# An antibody Fv against a Serratia phage tail assembly protein

The surface that the Fv covered on its target, a phage tail assembly protein from Serratia, was largely helical. It combined a hydrophobic patch with several acidic side chains and extended onto a loop near the C-terminus. Every gain, loss and unchanged result described here was a computational estimate, as was every structure.

Target: MSYPANTKEIKFYSPLTLENGSQLTSVLMREPLVRDRIEFSRMKGNDLENEVAMIANLCNMNVADVERLTSADFSQLEDMFNDFLLPPDKREKSTSSEG

Starting design: VH: QVQLQESGPGLVQPSQSLSITCTVSGFSLSVSVIHWVRQSPGKGLEWLGVIRRKGKTNYNAAFISRLSISKDNSKSQVFFKMNSLQTNDTAIYFCVRPIGLFWTLGYWGQGTLVTVSA VL: DVLMTQTPLSLPVSLGDQASISCRSSQTLQEYFGFTLLEWYLQKPGQSPKLLIYKVSKRFSGVPDRFSGSGSGTDFTLKISRVEAADLGVYYCFQRDLLESTFGGGTKLEIK

Predicted structure:
């Protein structure tokens, strides 16, 4: 039995031009599962490399594309991840998720 | 270059309110979490509260009845207000920007000394 | 409601000594994503606190390898293998519960 993943939208301040030429203006981050924690525990990189790889997976992005985000937009992804670790009633509401 | 700078009143009388402004630069306040910490001679460091990206706050339970944190993203300013000061509220007050996952406290302001004295 | 108790409150040492600082929580710390968010900070007089250790045992960038953190459950330890003059100051443990966080009372590392 599997549960539907919860997702939240992050709108980038600086849209990213992907390797294929298309422009990425927002991403959906899915709620981390215990499986994601297991996968993270198996990673062999340094802390930042592992963080980037995990965030890329949660957002369905290539690692190389995450590495090209501005610090401000990457910080948005980090904050959303942290927010997902809270009980649902303690999380910040996202107005972008209604759009 | 991430920077935070606290500006407070210096001297405050007991029973009055404290207002401190944290002005930030080198990052956008709209995408950031800001913590408040104080250091007093009697208790060392105390975590006071946090304002999150969209404005939701969490406060240390010991201060929740008299503490209010707000911000103005367009001015890059976070506002700390604490009511009903007592002499044991004399402390250096810091605003702090966390780093990375799990909000580790990496970027600290210089701190502003607030003395509560009759 | 988590209380963090540090011992000792004052730790006099000679330069070159090993130092050990204990931090005990009143309850098992909440884990986030499988991590215990226990941190150590050093504050020197007139300076802002500086992060030394996060996630119990991870050294922050630029922190010498003579600093090590360990522990689990309710008992945590910071060790300094060879104290240098630059290490003197007040050490704080810090438990991080994303929504509400608590410092220990501090340990002053000072010369005998």
């Amino acid at each position: 039995m599997s549960y539907p993943a919860n997702t939240k939208e992050i709108k980038f301040y600086s849209p990213l031009t992907l390797e294929n030429g298309s422009q990425l203006t927002s991403v959906l981050m899915r709620e981390p599962l215990v499986r994601d924690r297991i996968e993270f525990s198996r990673m062999k990189g340094n802390d930042l490399e592992n963080e980037v790889a995990m965030i890329a997976n949660l957002c369905n992005m290539n690692v190389a594309d995450v590495e090209r985000l501005t610090s401000a937009d990457f910080s948005q992804l980090e904050d959303m991840f942290n927010d997902f670790l809270l009980p649902p009633d303690k999380r910040e509401k996202s107005t972008s998720s209604e759009g | 270059q991430v920077q935070l700078q606290e500006s407070g009143p210096g001297l405050v009388q007991p029973s009055q309110s404290l207002s401190i402004t944290c002005t930030v630069s080198g990052f956008s306040l709209s995408v950031s979490v800001i913590h408040w910490v104080r250091q007093s001679p009697g208790k060392g460091l105390e975590w006071l509260g946090v304002i999150r990206r969209k404005g939701k706050t969490n406060y240390n339970a010991a201060f929740i009845s008299r503490l209010s944190i707000s911000k103005d993203n367009s001015k890059s300013q976070v506002f700390f207000k604490m009511n009903s000061l007592q002499t044991n509220d004399t402390a250096i007050y810091f605003c702090v920007r966390p780093i990375g996952l799990f909000w580790t406290l990496g970027y600290w302001g210089q701190g502003t000394l607030v003395t509560v004295s009759a | 409601d988590v209380l963090m108790t540090q011992t000792p409150l004052s730790l006099p040492v000679s330069l070159g000594d090993q130092a050990s600082i204990s931090c005990r929580s009143s309850q098992t710390l909440q884990e986030y994503f499988g991590f215990t968010l226990l941190e150590w900070y050093l504050q020197k007089p007139g300076q802002s606190p500086k992060l030394l250790i996060y996630k119990v045992s991870k050294r922050f960038s630029g922190v010498p390898d003579r600093f090590s953190g360990s522990g689990s459950g309710t008992d945590f330890t910071l060790k300094i293998s060879r104290v240098e003059a630059a290490d003197l100051g007040v050490y704080y443990c810090f438990q991080r519960d994303l929504l509400e966080s608590t410092f220990g009372g501090g340990t002053k590392l000072e010369i005998k």

Numbering runs sequentially along each chain, without an antibody scheme. Binder residues carry the prefix VH or VL, and all others belong to the target. Each mutant was made from the working design, the best so far, and compared with it.

## CDR-H1, CDR-H2 and the target's C-terminal loop

The first mutant combined VH S30Y, VH K54R and VH G100V. The serine had hydrogen-bonded to Y13, the lysine had held E92 through its backbone, and the glycine had grazed E78 and N82. Predicted binding worsened. The arginine retained E92 and the valine engaged E78 and N82, but the tyrosine hardly reached Y13. The lost hydrogen bond may have contributed.

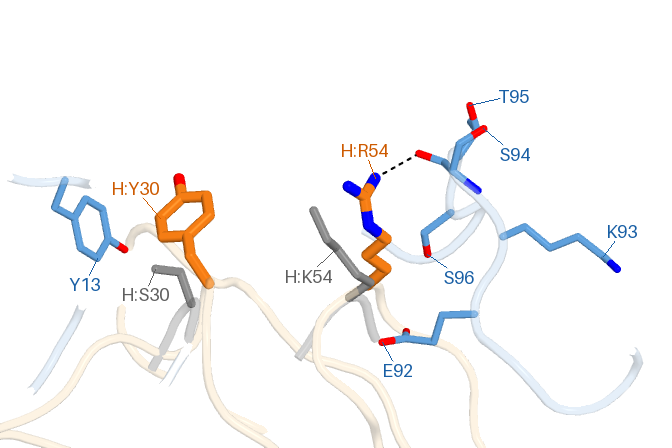
VH K54R and VH S30Y near Y13, E92 and S94, with old side chains gray, new ones orange and target residues blue. Each close-up shows one of several predicted models, with close polar atoms joined by dashes; some don't hold up in repeat predictions, and the text doesn't count them.

VH V31E replaced a valine resting against Y13 and Q76. The modelled interaction was essentially unaffected, and the valine stayed. Glutamate lay against the same residues, suggesting that this position tolerated a charge.

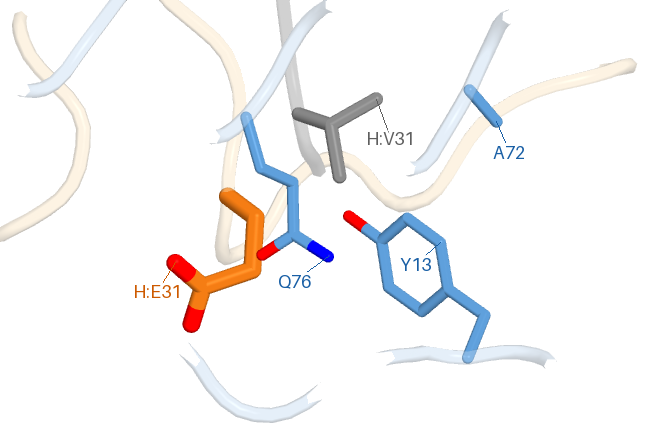
VH V31E beside Y13, A72 and Q76.

VH S30T, VH R52K and VH K54N came together. The serine had bonded to Y13, and both basic residues had touched E92, with the arginine also salt-bridging D83 and bonding to the K90 backbone. The complex was predicted to form far less readily. Threonine preserved its bond, but the D83 bridge disappeared, as did backbone bonds from CDR-H2 to E92. Lysine probably could not reproduce the reach of arginine, although the asparagine may have shared the blame.

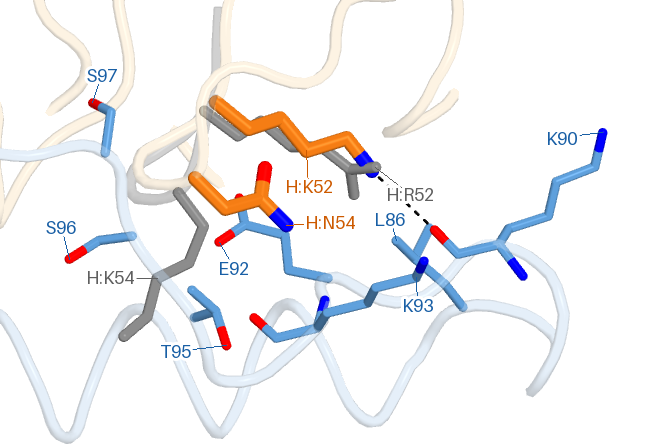
VH R52K and VH K54N near L86, K90 and E92.

VH G55P altered a glycine whose backbone had hydrogen-bonded to E92. Relative to the working design, it was expected to bind worse. That bond was lost, together with the neighbouring one from VH K56. Proline has no amide hydrogen and restricts the backbone, which likely spoiled the loop's fit around the glutamate.

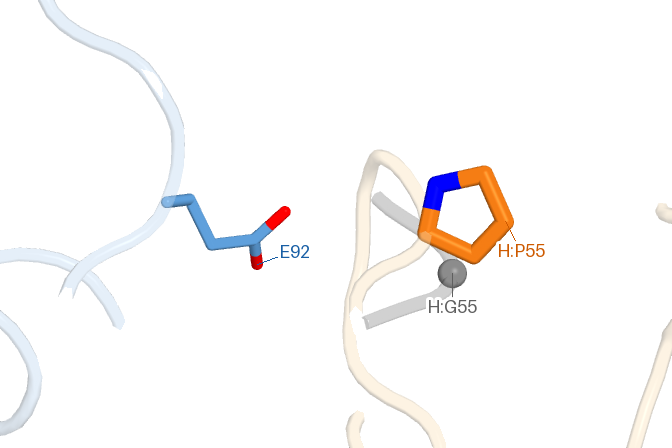
VH G55P next to E92.

## CDR-H1 and the light-chain rim

VH V31I, at the contact with Y13 and Q76, was joined by VL Q30V and VL R96G, at positions without lasting target contact. Predicted binding improved, and this mutant became the working design. Isoleucine leaned on Q76, while both VL positions stayed clear of the target. Elsewhere, VH W103 exchanged its D79 hydrogen bond for contact with L85 and L86. The loops may have resettled, but no single mutation could be credited.

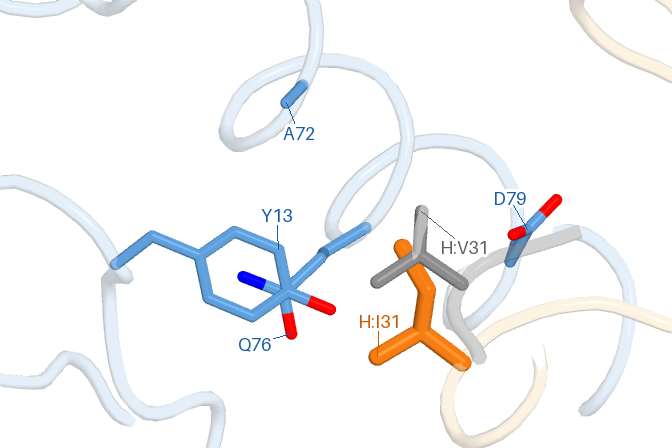
VH V31I among Y13, A72, Q76 and D79.

The next mutant carried VH S28P, VH I31E and VH P98A. The serine had touched Y13, the isoleucine Q76, and the old proline nothing consistently. The computed interaction benefited, and all three mutations were carried forward. Of the new residues, only glutamate engaged the target, bonding to S71 and lying against A72, while VH R52 gained a salt bridge to E92. Since glutamate alone had earlier been neutral against valine, the gain may have depended on the other changes.

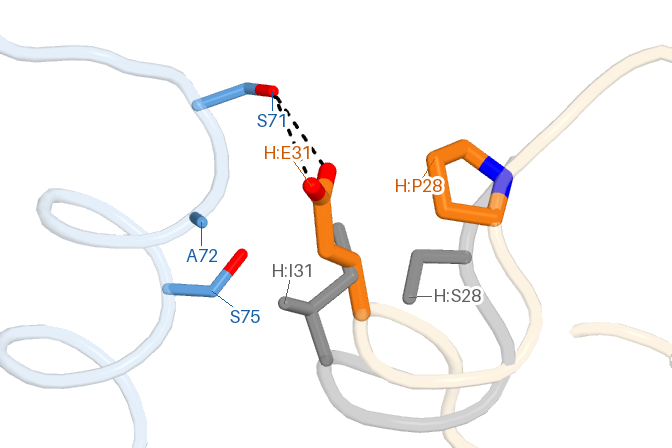
VH I31E and VH S28P with S71, A72 and S75, the old binder superimposed on the new pose.

VH G106L and VL G96L enlarged glycines with no stable target contact, while VL L98F replaced a leucine touching N82 and L86. The complex was predicted to form less readily. Phenylalanine met L85 instead, and VH R52 lost its bridge to D83. The added bulk may have displaced the loops.

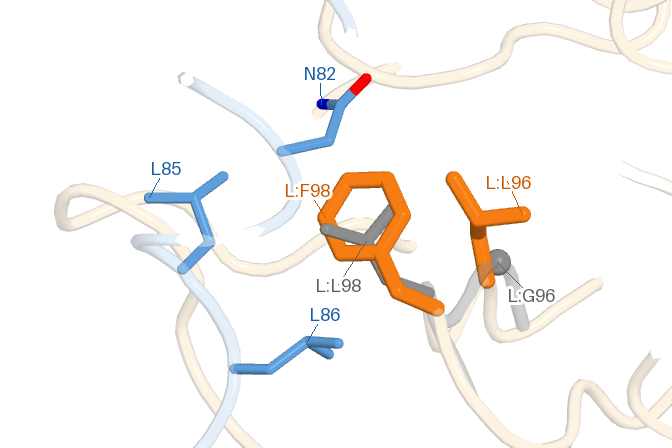
VL L98F and VL G96L with N82, L85 and L86.

VL F35L removed an aromatic ring that had rested on F40. This mutant was expected to bind better than the working design, and replaced it. Leucine only brushed F40, but VL K55 gained a salt bridge to D47. The smaller side chain perhaps allowed that charged pair to approach.

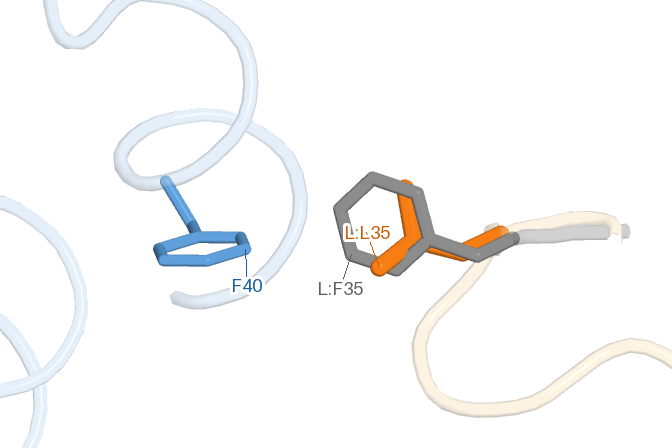
VL F35L opposite F40.

## CDR-H2 and the acidic helix face

VH R52S was combined with VH F102W and VL Y32W. The arginine had bridged D83 and E92 and bonded to the D79 backbone, while the phenylalanine had touched F81 and the tyrosine L85. Predicted binding worsened sharply. Both tryptophans widened their hydrophobic contacts, but serine made no lasting contact and VH K54 released E92. Extra nonpolar surface apparently could not replace the arginine's network.

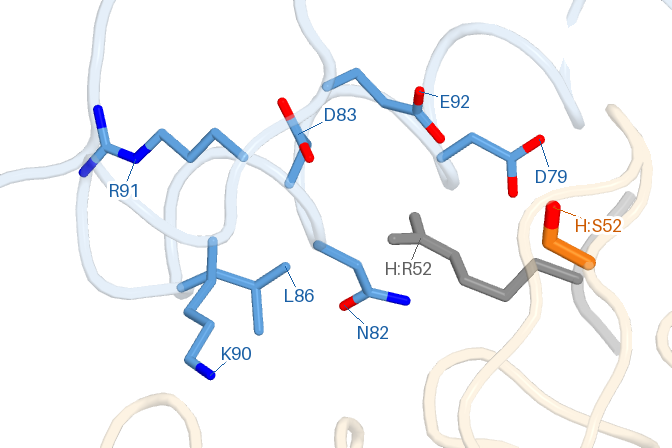
VH R52S with D79, D83, K90 and E92.

VH R53K, VH K56S and VL K58H changed three basic residues. The first had bridged E78 and D79, the second had contacted D89, K90 and E92, and the third had bridged D47. The modelled interaction suffered. The new lysine kept the bridge to E78 alone, serine retained only E92, and histidine left D47. Poorer charge pairing was a plausible cause.

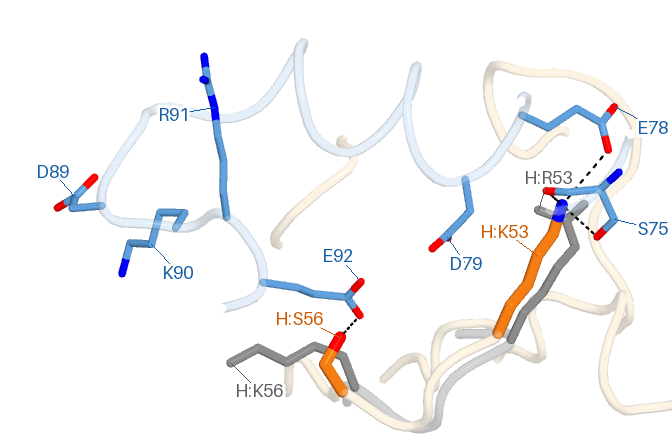
VH R53K and VH K56S near E78, D79, D89 and E92.

VH E31Y, VH R52H and VH R53N replaced the glutamate bonded to S71 and the arginines paired with E78, D79, D83 and E92. The complex was computed to form far less readily. Tyrosine lay against Y13 and Q76, histidine touched E92, and asparagine scarcely reached it. The loss of both arginines' salt bridges probably weighed heavily.

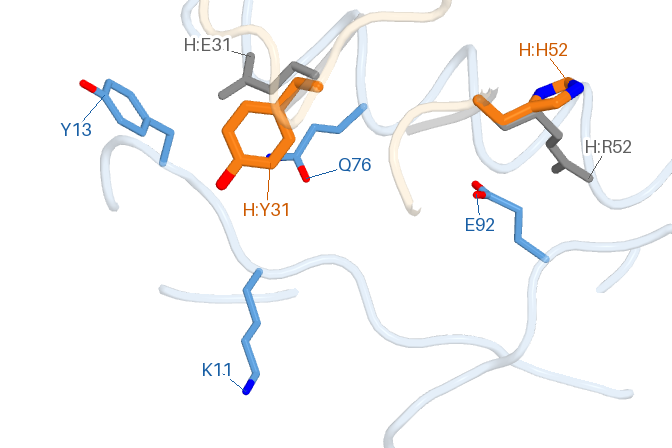
VH R52H and VH E31Y with Y13, Q76 and E92, the old binder superimposed on the new pose.

## The hydrophobic patch around F81

VH F102Y added a hydroxyl to a ring lying against F81. Relative to the working design, weaker binding was predicted. Tyrosine still met F81, but VL F33 lost L85 and VL L98 lost N82, while VH W103 gained a bond to N82. These mixed changes did not clearly explain the result, though a hydroxyl may have been costly in nonpolar surroundings.

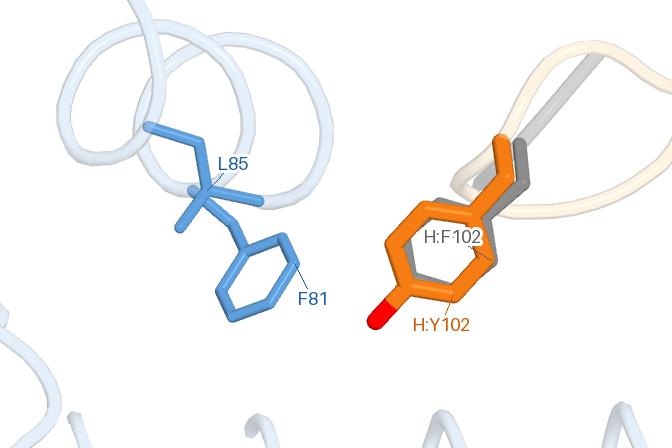
VH F102Y beside F81 and L85.

VL F33G removed a side chain nestled among P32, D36, R37, F40, M54, F81 and L85. Predicted binding worsened. Glycine merely skimmed R37, I38 and S41, and VL L98 lost contact with N82 and L86. New hydrogen bonds from VH apparently did not compensate for the vacated pocket.

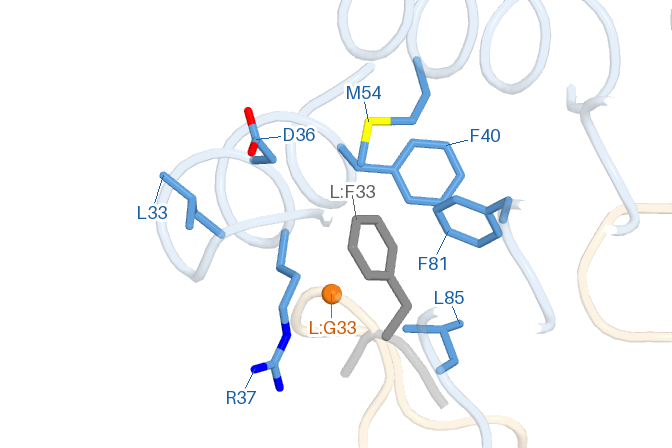
VL F33G amid R37, F40, M54, F81 and L85.

## The heavy-chain loops around S75 and E78

VH N58T, VH G100P and VL Y32R were tested together. The asparagine had lightly touched K90, the glycine had grazed E51 and E78, and the tyrosine had rested on L85. The computed interaction suffered greatly. Threonine sat clear of the target, proline engaged S75, E78 and N82, and arginine bonded to the L85 backbone, while VH E31 lost S71. A shifted pose may have been responsible, but the contacts singled out no mutation.

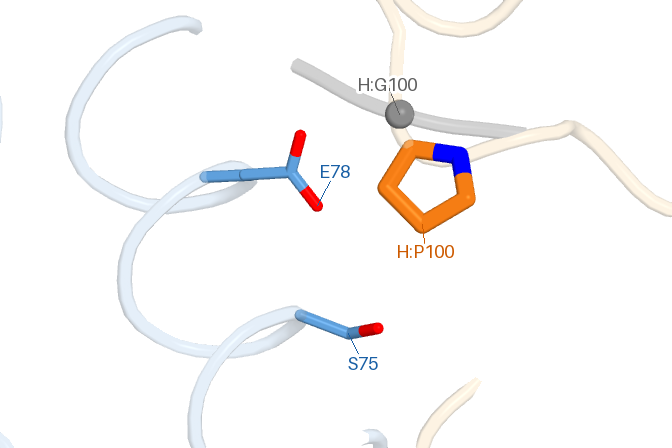
VH G100P near S75 and E78, the old binder superimposed on the new pose.

VH R53N, now alone, replaced the arginine that had lain against S75 and bridged E78 and D79. The complex was predicted to form far less readily. Asparagine offered only a backbone bond to E92, and VH E31 moved from S71 and A72 to Y13. The long, positive side chain therefore seemed to hold VH in register on the acidic helix.

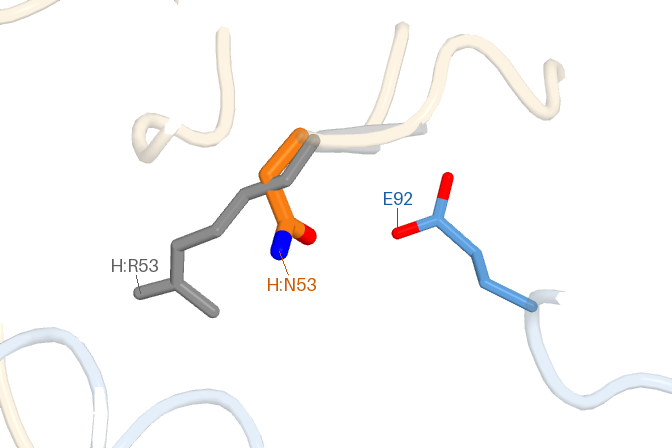
VH R53N with E92, the old binder superimposed on the new pose.

VH E31F, VH K54L and VL L99A changed a glutamate contacting S71 and A72, a lysine holding E92, and a leucine touching L86 and K90. This mutant was expected to bind much worse than the working design. Phenylalanine touched S71 without a hydrogen bond, the new leucine's backbone bonded to D79 instead of E92, and alanine fell short of L86. Any of these losses could have contributed.

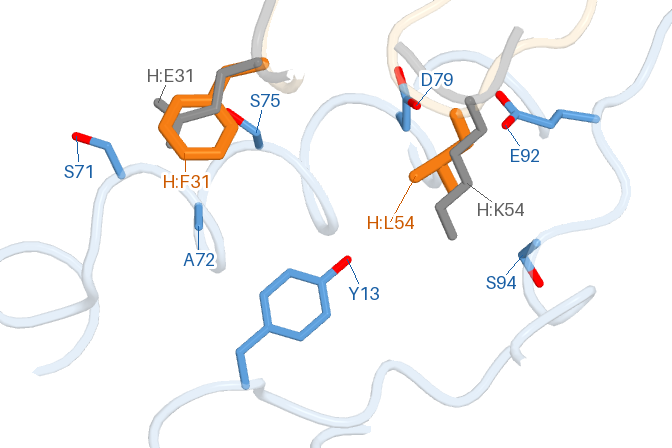
VH K54L and VH E31F near S71, A72, D79 and E92.

## The interface as a whole

The best design was the one obtained with VL F35L, which also carried VH S28P, VH V31E, VH P98A, VL Q30V and VL R96G. It was predicted to bind far better than the starting design, and its interface was modelled with confidence.

Final design: VH: QVQLQESGPGLVQPSQSLSITCTVSGFPLSESVIHWVRQSPGKGLEWLGVIRRKGKTNYNAAFISRLSISKDNSKSQVFFKMNSLQTNDTAIYFCVRAIGLFWTLGYWGQGTLVTVSA VL: DVLMTQTPLSLPVSLGDQASISCRSSQTLVEYFGLTLLEWYLQKPGQSPKLLIYKVSKRFSGVPDRFSGSGSGTDFTLKISRVEAADLGVYYCFQGDLLESTFGGGTKLEIK

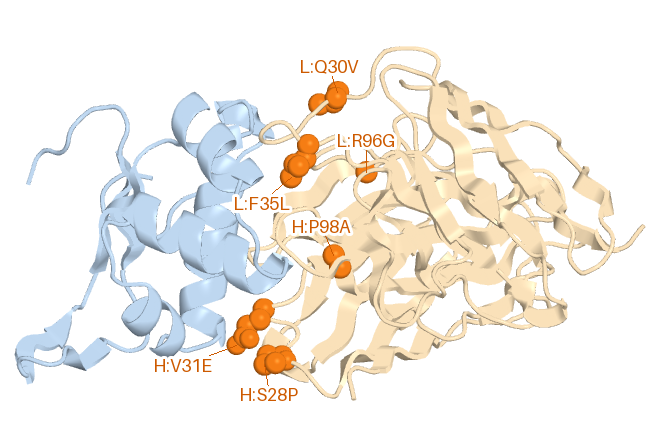
The final complex, with the target pale blue, the binder pale orange and side chains that differ from the start as orange spheres.

The predictions favored a binder that met the target's acids with positive charge: arginine at VH 53 for E78 and D79, probably arginine at VH 52 for D83 and E92, and lysines at VL 55 and VL 58 for D47. Glycine at VH 55 suited the backbone's grip on E92. VH 31 accepted valine, isoleucine or glutamate, whereas aromatic residues there appeared only in combinations that fared poorly.

On the hydrophobic patch, the predictions favored phenylalanine at VL 33 and VH 102 and the smaller leucine at VL 35. Leucines at VH 101, VL 98 and VL 99 completed the contact, though none was tested alone. The changes to avoid were shortening or neutralizing the CDR-H2 arginines, placing proline at VH 55, adding a hydroxyl at VH 102 and emptying the pocket filled by VL F33.